The target was a fungal glutathione peroxidase: MSAAKIVEDVIKANVIAVFSKSYCPYCTRVKKALPSLNQSSIKILELDEMSNGSELQNSLAEKTGQRSVPNIFINGTHVGGCDDFFAKQKSGEIEKLLKQ

The starting antibody Fv, numbered sequentially along each chain: VH: QVQLQQSGPRLVRPSQTLSLTCAISGDSISSSSVVWSWIRQSPSRGLEWLGRTMHLGEFVNEYAVSVKSRITVNPDTSRNQFTLQLNSVTPEDTALYYCARLTFNDVGGYFDYWGQGTLVTVSS VL: QSALTQPASVSGSPGQSITISCTGTSSDDGLVRRATWYQQHPDKAPKVLLYYASTRPSGVSSRFSGSKSGNTASLTISGLQAEDQADYHCSSEDDDGAWVFGGGTKLTVL

Structure prediction before any mutation:
């Protein structure tokens, strides 16, 4: 299965999809904020722990223009990285995305 | 070059607060790709990570479970330093205390700069 | 008890190779994947040798290499030298961002 197909499937199957690296403090900050959103459908892929992680990261860069982690999607919409997530949470946009 | 200079008392009485300072030169405490940490070393427990502070839009702290109820790490951007406060110390808190910088990249992270160490004795 | 277990001591002769192990619990399989190794000489702060199991920072001798298999990370020192006599610590970051250290291994060069 191609990396692009895997990325798209994960995004489609989950309310919140986070492409992450296990050692990244920005990723950890986002992951620690996710429980407060009260969603049962959250998928986190730790790219540094996956044999195809670099291929997935390249596919994310082609799809979104963002290579960096965390790379966050809510109900299929690209949210962005750590700074984007918290800015959009403060503005109420995360709440709107979750109601879709 | 990055340097971490520690200061603070070497003797603390039981039940008091241990307080140490780590002054940073050659880098900024607000730097976005590093984490500022406290680690101690004792013969009985070896190296033990205590906690950290990091600037992620704001300062975010994390503490080891073993000391979480007693520890505070305070960043100070105006002095470019961070402090350790450990309350209600006992003789088991006797250790060599280090501040350290964790750096990270696309592969992983590690502690690349350490302070000189401060041996703190907790004794009557 | 640490979640990372190291032997208390190892020894070797100059010119030989030695290996130091760092074993996690089965519930912490991710710890050895991110294993980080430090060398510590007496009265000195630790110095990094390897991170993420096998990656060497710039300036670290290629005599130091790392690997992992199953739930065990390994540090190998080839061409053993007298100055390699030191304490060696493995470490890793857990899922909560806290760091764990092994108990340390004293290397004696005979």
């Amino acid at each position: 299965m191609s990396a692009a197909k895997i990325v798209e499937d994960v995004i489609k199957a989950n309310v919140i999809a986070v492409f992450s690296k296990s050692y990244c403090p920005y990723c950890t900050r986002v992951k620690k904020a996710l429980p407060s959103l009260n969603q049962s459908s959250i998928k986190i892929l730790e790219l540094d722990e996956m044999s195809n992680g670099s291929e997935l990261q390249n596919s994310l860069a082609e799809k979104t223009g963002q290579r960096s982690v965390p790379n966050i999607f809510i109900n299929g919409t690209h949210v962005g990285g750590c700074d984007d997530f918290f800015a959009k949470q403060k503005s109420g946009e995360i709440e709107k995305l979750l109601k879709q | 070059q990055v340097q971490l200079q520690q200061s603070g008392p070497r003797l603390v009485r039981p039940s008091q607060t241990l307080s140490l300072t780590c002054a940073i030169s050659g880098d900024s405490i607000s730097s976005s790709s590093v984490v500022w940490s406290w680690i101690r070393q004792s013969p009985s427990r070896g190296l033990e990570w205590l906690g950290r502070t990091m600037h992620l839009g704001e300062f975010v702290n994390e503490y080891a479970v073993s000391v979480k109820s007693r520890i505070t790490v305070n960043p100070d951007t105006s002095r470019n330093q961070f402090t350790l406060q450990l309350n209600s110390v006992t003789p088991e808190d006797t250790a060599l205390y280090y501040c350290a910088r964790l750096t990270f990249n696309d592969v992983g992270g590690y502690f690349d700069y350490w302070g000189q160490g401060t041996l703190v004795t907790v004794s009557s | 008890q640490s979640a990372l277990t190291q032997p208390a001591s190892v020894s070797g002769s100059p010119g030989q190779s030695i290996t130091i192990s760092c074993t996690g619990t089965s519930s912490d399989d991710g710890l050895v994947r991110r294993a980080t190794w430090y060398q510590q000489h007496p009265d000195k702060a630790p110095k990094v040798l390897l991170y993420y199991a096998s990656t060497r920072p710039s300036g670290v001798s290629s005599r130091f290499s790392g690997s992992k298999s199953g739930n065990t990370a390994s540090l190998t020192i080839s061409g053993l030298q007298a100055e390699d006599q030191a304490d060696y610590h493995c470490s890793s970051e857990d899922d909560d961002g806290a760091w764990v250290f092994g108990g340390g291994t004293k290397l004696t060069v005979l």

All structures and outcomes here come from a predictive model and were not measured, so real binding may differ.

The first step was heavy-chain V107→Y in CDR-H3, where the valine made a backbone hydrogen bond to target Y23. The variant ranked lower than the starting design, which remained the template, meaning the best design so far. The model could not place the complex reliably, so there were no new contacts to interpret. One possibility is that a large ring did not fit where the loop ran close against Y23.

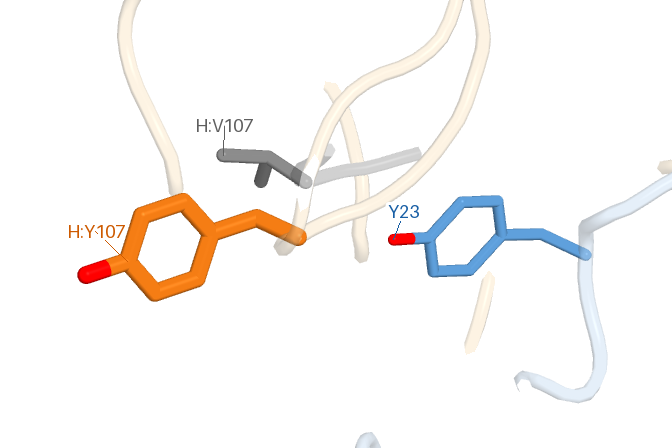
Heavy-chain V107→Y beside target Y23, with the old side chain in gray, the new one in orange and the target in blue. Dashes in these pictures mark polar contacts in a single prediction; the text counts only contacts that most of the models share.

Next came heavy-chain V107→F, replacing the same valine at its backbone contact with target Y23. This too was predicted to bind worse, and valine stayed. Again no dependable binding geometry emerged. Since phenylalanine lacks the tyrosine hydroxyl, the shared problem was probably aromatic bulk or the loss of valine's beta-branched shape.

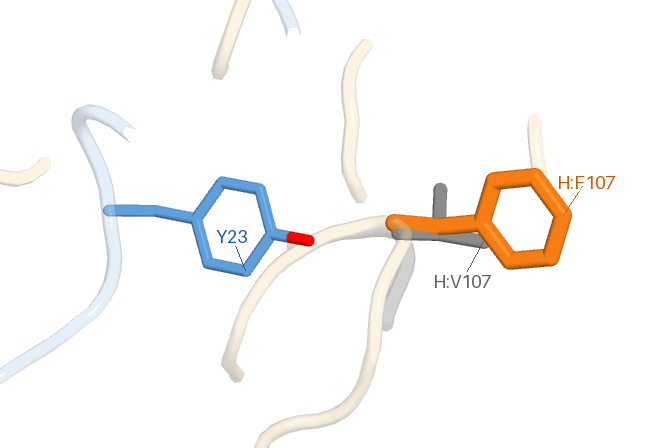
Heavy-chain V107→F beside target Y23.

Heavy-chain G57→I changed a CDR-H2 glycine that only grazed target R29. The modelled interaction got much stronger, and this variant became the template. The isoleucine rested against target D83 and A87, about a turn apart on a helix. It likely filled space that glycine had left empty, with the small methyl group of A87 making a suitable neighbor for a branched hydrocarbon.

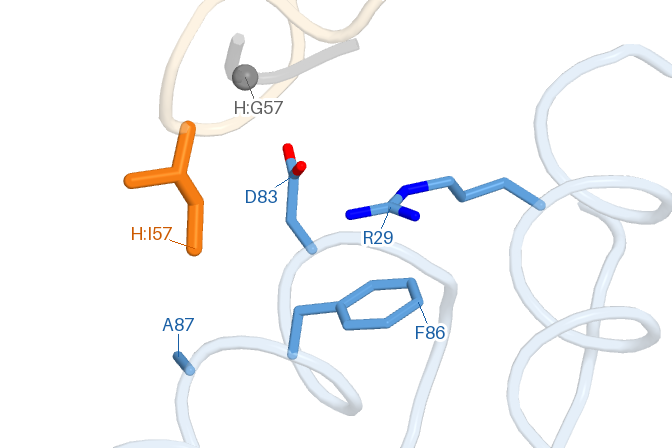
Heavy-chain G57→I with target R29, D83, F86 and A87.

On that template, light-chain G30→R replaced a CDR-L1 glycine that had no consistent contact with the target. The calculation favored it, and it was carried forward. The arginine had no consistent partner either, so direct contacts did not explain the gain. Extra positive charge near the acidic target residues E46 and E49 may have helped at a distance.

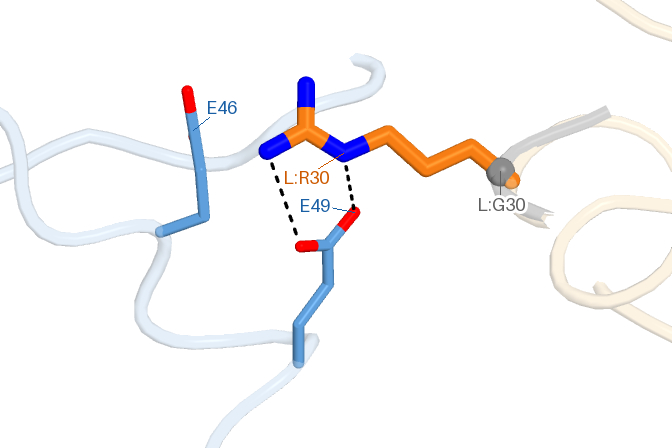
Light-chain G30→R with target E46 and E49.

In the same loop, light-chain R33→H exchanged an arginine that lay against target E49. The ranking hardly moved, and the template kept its arginine. Histidine only brushed target D48 and E49. That a shorter, mostly neutral side chain did about as well suggests that this particular contact contributed little.

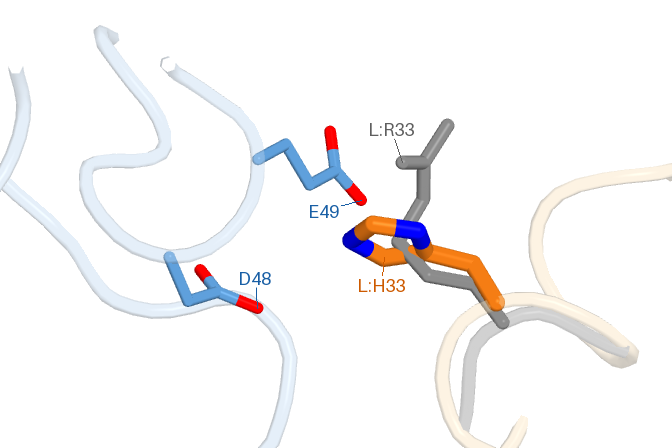
Light-chain R33→H near target D48 and E49.

The following step was light-chain R34→H. This arginine hydrogen-bonded to target S22, packed against S22 and Y23, and formed a salt bridge with E49. The variant was predicted to bind much worse and was dropped. Histidine preserved the S22 contacts but lost the Y23 packing and the salt bridge. Those losses may have contributed, although an awkward fit of the rigid, polar ring could have mattered as much.

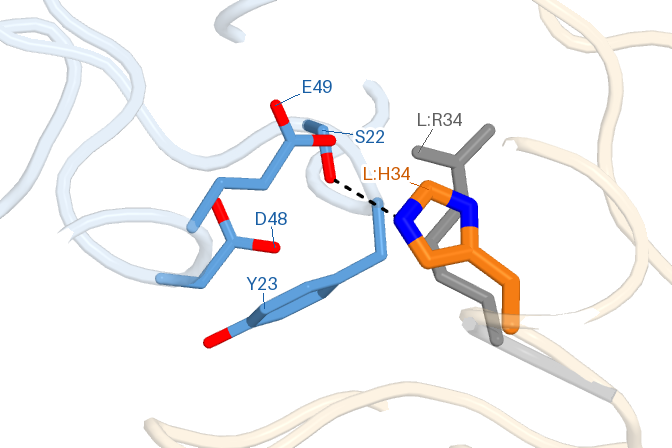
Light-chain R34→H with target S22, Y23, D48 and E49.

Back in CDR-H2, heavy-chain L56→Y replaced a leucine nestled among target Y26, R29 and C82. It ranked far lower, so leucine was retained. Tyrosine reached the same target residues, but heavy-chain I57 lost its contact with target A87. Light-chain R34 also lost its salt bridge to target E49, while gaining a hydrogen bond to the target S22 backbone. The larger ring seems to have shifted the whole Fv, disturbing contacts well away from the substitution.

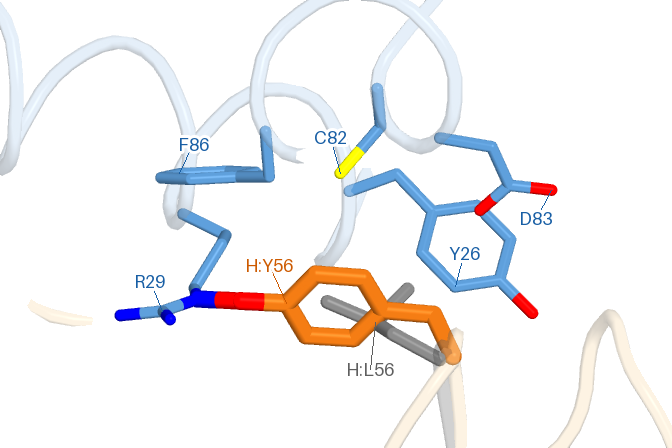
Heavy-chain L56→Y among target Y26, R29, C82, D83 and F86.

Light-chain G97→H added a side chain in CDR-L3, where glycine made only glancing contact with target T28. The calculation disfavored it, leaving the template unchanged. Histidine did form a hydrogen bond to T28 and packed against target T28 and K32, so the contacts alone did not account for the result. The loop may have needed glycine's backbone freedom, or burying a polar ring may have cost more than the new bond returned.

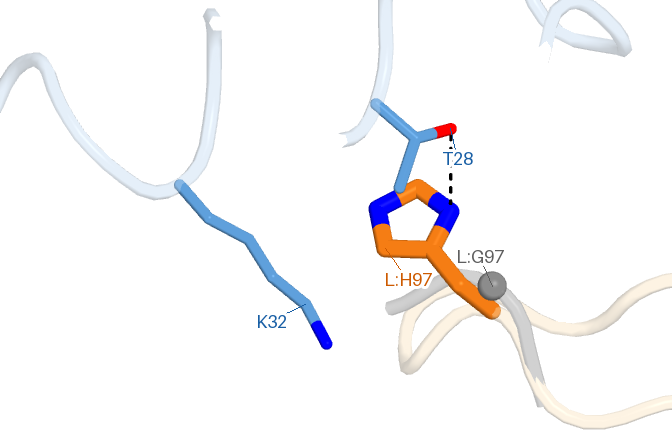
Light-chain G97→H beside target T28 and K32.

Heavy-chain G108→S altered a CDR-H3 glycine at the very edge of contact with target Y23. The modelled interaction became much weaker, and glycine stayed. No trustworthy arrangement of the complex was obtained. Such a large effect from so small a side chain suggests either very little room or a backbone conformation that only glycine adopts easily.

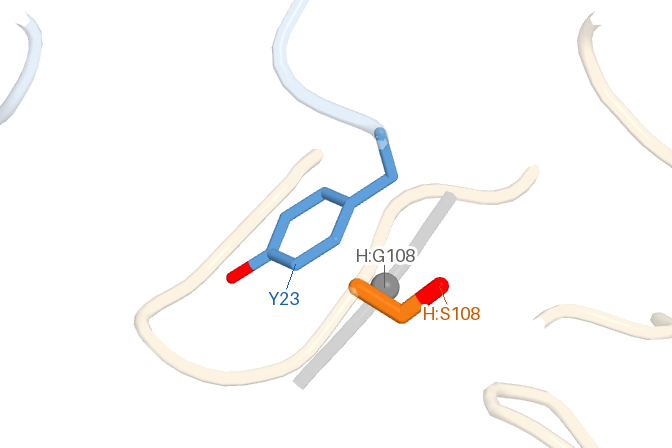
Heavy-chain G108→S near target Y23.

Heavy-chain F104→A took the CDR-H3 ring that lay against target P25 and Y26 down to a methyl group. This was strongly disfavored and was not kept. The model could not settle on how the variant would sit on the target. Aromatic rings pack well against both proline and tyrosine, and alanine probably offered nothing in place of that surface.

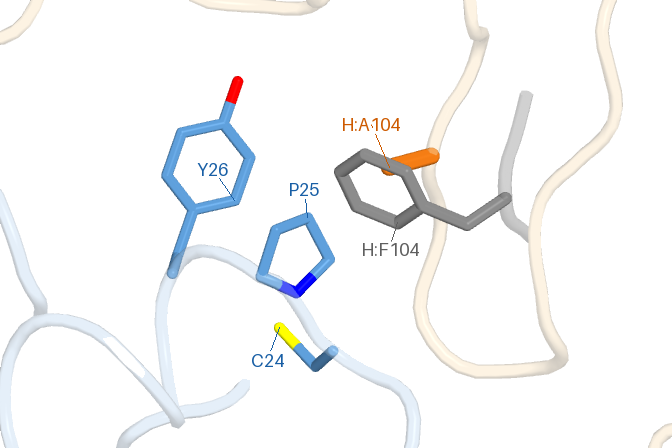
Heavy-chain F104→A with target C24, P25 and Y26.

With heavy-chain V60→W, the change fell on a CDR-H2 valine that touched target R29. Predicted binding was about the same, and valine remained. Tryptophan also leaned on R29, while heavy-chain I57 lost its packing against target A87. There was apparently room for a large ring, but it found no additional partner.

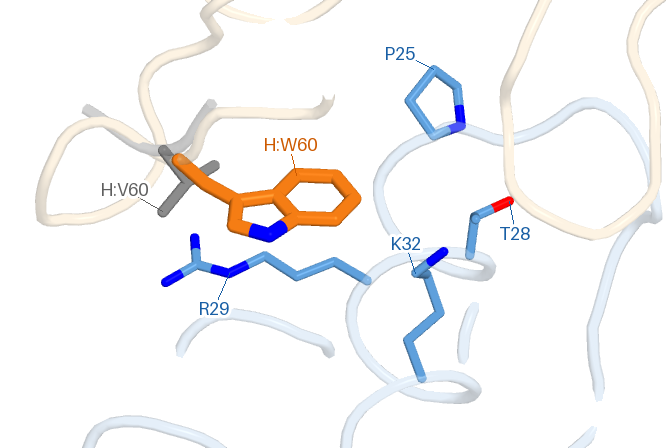
Heavy-chain V60→W with target P25, T28, R29 and K32.

Light-chain Y52→N replaced a CDR-L2 tyrosine that packed against target Y23 and D48 and hydrogen-bonded to both the side chain and backbone of D48. The variant ranked far below the template and was set aside. Its placement was too uncertain for contacts to be read. Asparagine can form hydrogen bonds, but it was probably too short to reach the same partners, and it had no ring to lay against Y23.

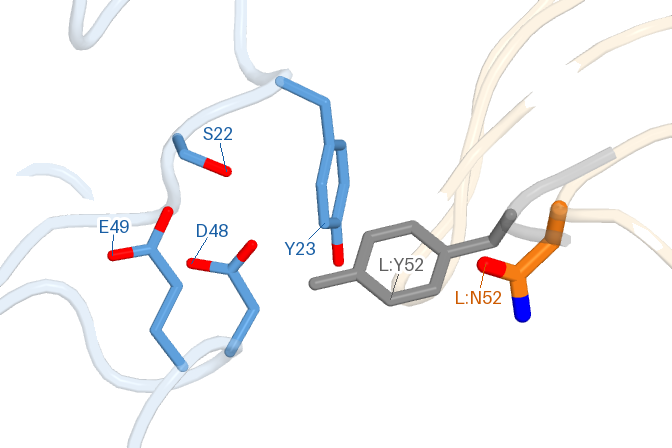
Light-chain Y52→N with target S22, Y23, D48 and E49.

Heavy-chain L56→I revisited the leucine in contact with target Y26, R29 and C82. This variant was predicted to bind better and became the template, now carrying heavy-chain I56 and I57 and light-chain R30. Isoleucine kept the old partners and also reached target D83 and F86. Leucine and isoleucine are the same size, so the gain likely came from branching closer to the backbone. Together with the tyrosine result, this pointed to a site that rewarded shape over bulk.

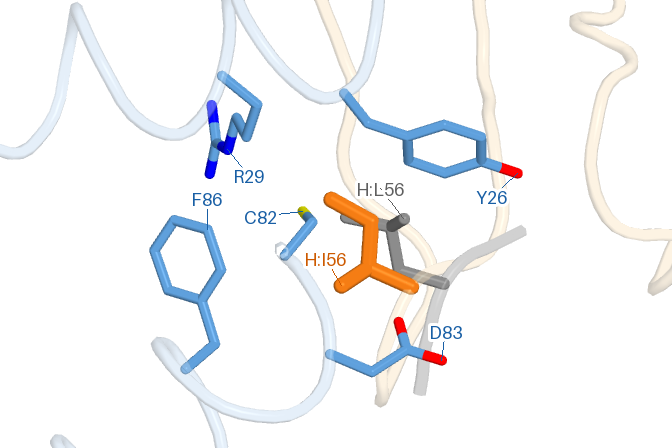
Heavy-chain L56→I among target Y26, R29, C82, D83 and F86.

Heavy-chain V60→Y put a different ring in place of the valine next to target R29. The calculation showed no real preference, and the template stood. Tyrosine simply maintained the R29 contact. With valine, tryptophan and tyrosine all faring alike, the position looked tolerant and probably peripheral.

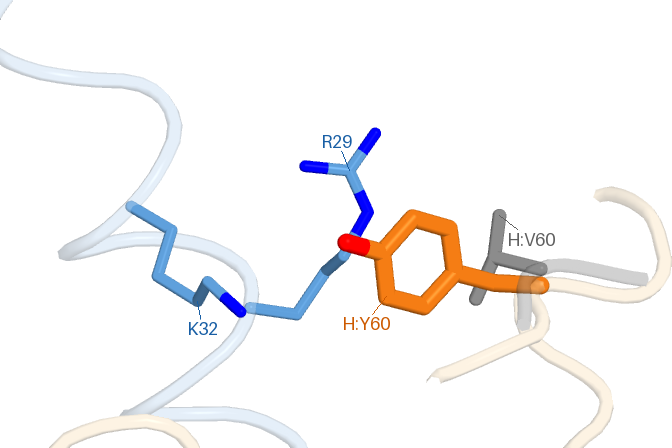
Heavy-chain V60→Y near target R29 and K32.

In CDR-H3, heavy-chain D106→P replaced an aspartate that made backbone hydrogen bonds to target K21 and Y23 and a salt bridge with K21. The modelled interaction weakened sharply, so aspartate was kept. Proline retained the backbone bond to Y23 but lost the links to K21. It has neither a negative charge nor a backbone NH, and it restricts the loop's shape, so any of these could have been responsible.

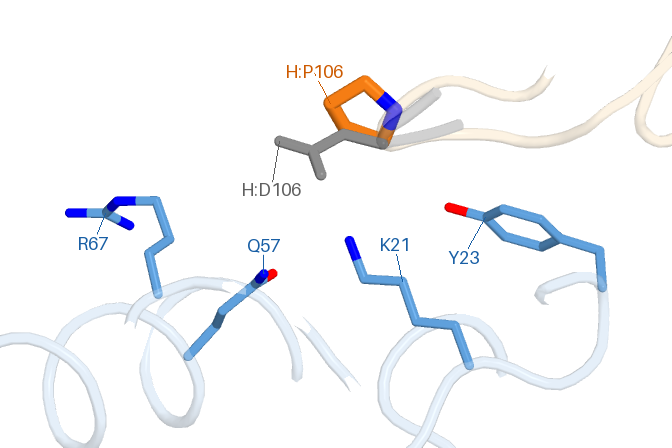
Heavy-chain D106→P with target K21, Y23, Q57 and R67.

Light-chain R34→I returned to the arginine that bonded to target S22, lay against S22 and Y23, and paired with E49. It ranked about level with the template and was not adopted. Isoleucine made only faint contact with S22 and Y23, while light-chain R30 gained a hydrogen bond to the target S22 backbone, which may have compensated. The R34 salt bridge thus appeared dispensable here. Histidine's earlier penalty more likely reflected something about histidine itself, though the two substitutions were made on different templates.

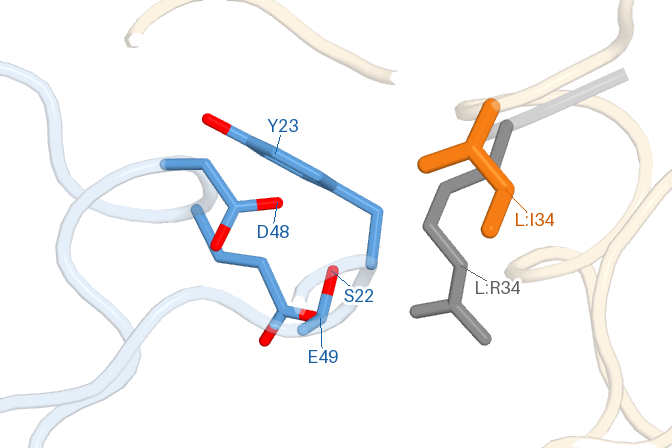
Light-chain R34→I with target S22, Y23, D48 and E49.

Heavy-chain F104→S exchanged the phenylalanine, which in this template covered target Y23, P25 and Y26. The variant was predicted to bind worse, and the ring stayed. Serine scarcely reached Y23 and P25, although heavy-chain S32 and V34 picked up backbone hydrogen bonds to target Y26. Those bonds may have softened the loss, but both small replacements pointed to the value of aromatic packing here.

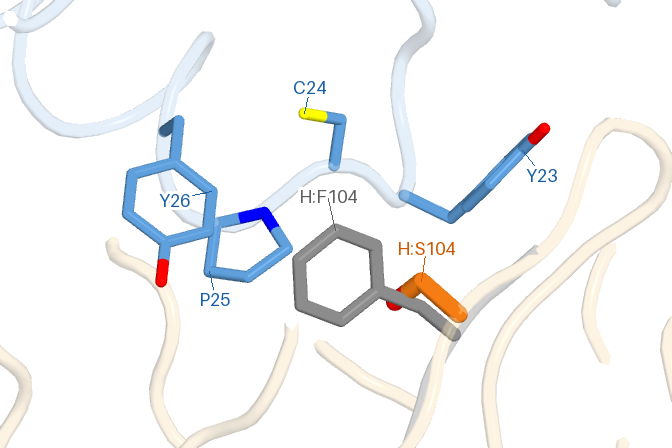
Heavy-chain F104→S with target Y23, C24, P25 and Y26.

Light-chain E93→V changed a CDR-L3 glutamate that only skimmed target Y23. It ranked higher and was taken into the template. Valine packed against Y23, and elsewhere heavy-chain D106 gained a hydrogen bond to target Q57 while light-chain R33 lost a salt bridge with target E49. A compact nonpolar group probably suited the tyrosine ring better than a carboxylate, which is costly to shield from water.

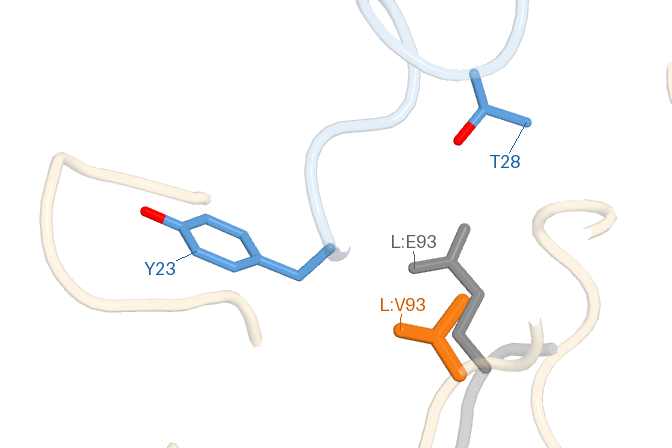
Light-chain E93→V near target Y23 and T28.

The best design overall combined heavy-chain L56→I + G57→I with light-chain G30→R + E93→V. It ranked far higher than the start, and its interface was predicted with confidence.

Its sequence: VH: QVQLQQSGPRLVRPSQTLSLTCAISGDSISSSSVVWSWIRQSPSRGLEWLGRTMHIIEFVNEYAVSVKSRITVNPDTSRNQFTLQLNSVTPEDTALYYCARLTFNDVGGYFDYWGQGTLVTVSS VL: QSALTQPASVSGSPGQSITISCTGTSSDDRLVRRATWYQQHPDKAPKVLLYYASTRPSGVSSRFSGSKSGNTASLTISGLQAEDQADYHCSSVDDDGAWVFGGGTKLTVL

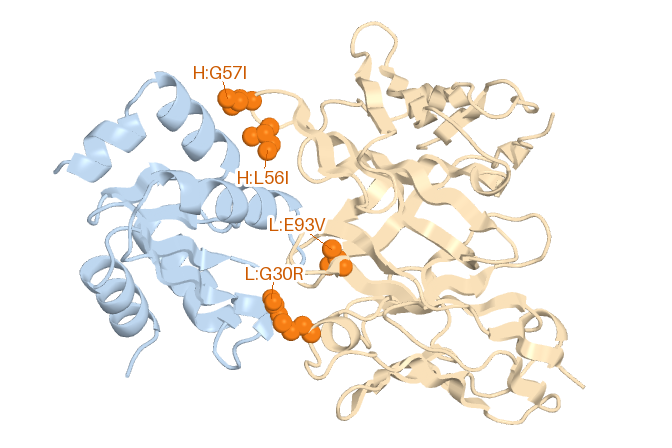
The whole final complex, with the target in pale blue, the binder in pale orange and the side chains that differ from the start as orange spheres.

For this target, the predictions favored a binder centered on the target stretch from K21 to Y26. Heavy-chain F104 supplied an aromatic ring across target Y23 to Y26, while heavy-chain N105, D106 and V107 made backbone hydrogen bonds to Y23 and the aspartate paired with target K21. Light-chain Y52 and a small hydrophobic residue at light-chain 93 also surrounded target Y23, with Y52 bonding to target D48. Against target Y26 and R29 and the helix from C82 to A87, the calculation preferred branched aliphatic side chains, with isoleucine the best of those tried at heavy-chain 56 and 57. It also favored arginine at light-chain 30, which formed a salt bridge with target E49 in the final model. The arginines at light-chain 33 and 34 each tolerated a replacement, and heavy-chain 60 gained nothing from extra size.

The predictions argued against aromatic rings at heavy-chain 56 and 107, small residues in place of heavy-chain F104 or light-chain Y52, proline at heavy-chain 106 and histidine at light-chain 34. Glycines had to be judged individually: heavy-chain 57 and light-chain 30 benefited from a side chain, whereas heavy-chain 108 and light-chain 97 ranked higher as glycine than with the replacements tried.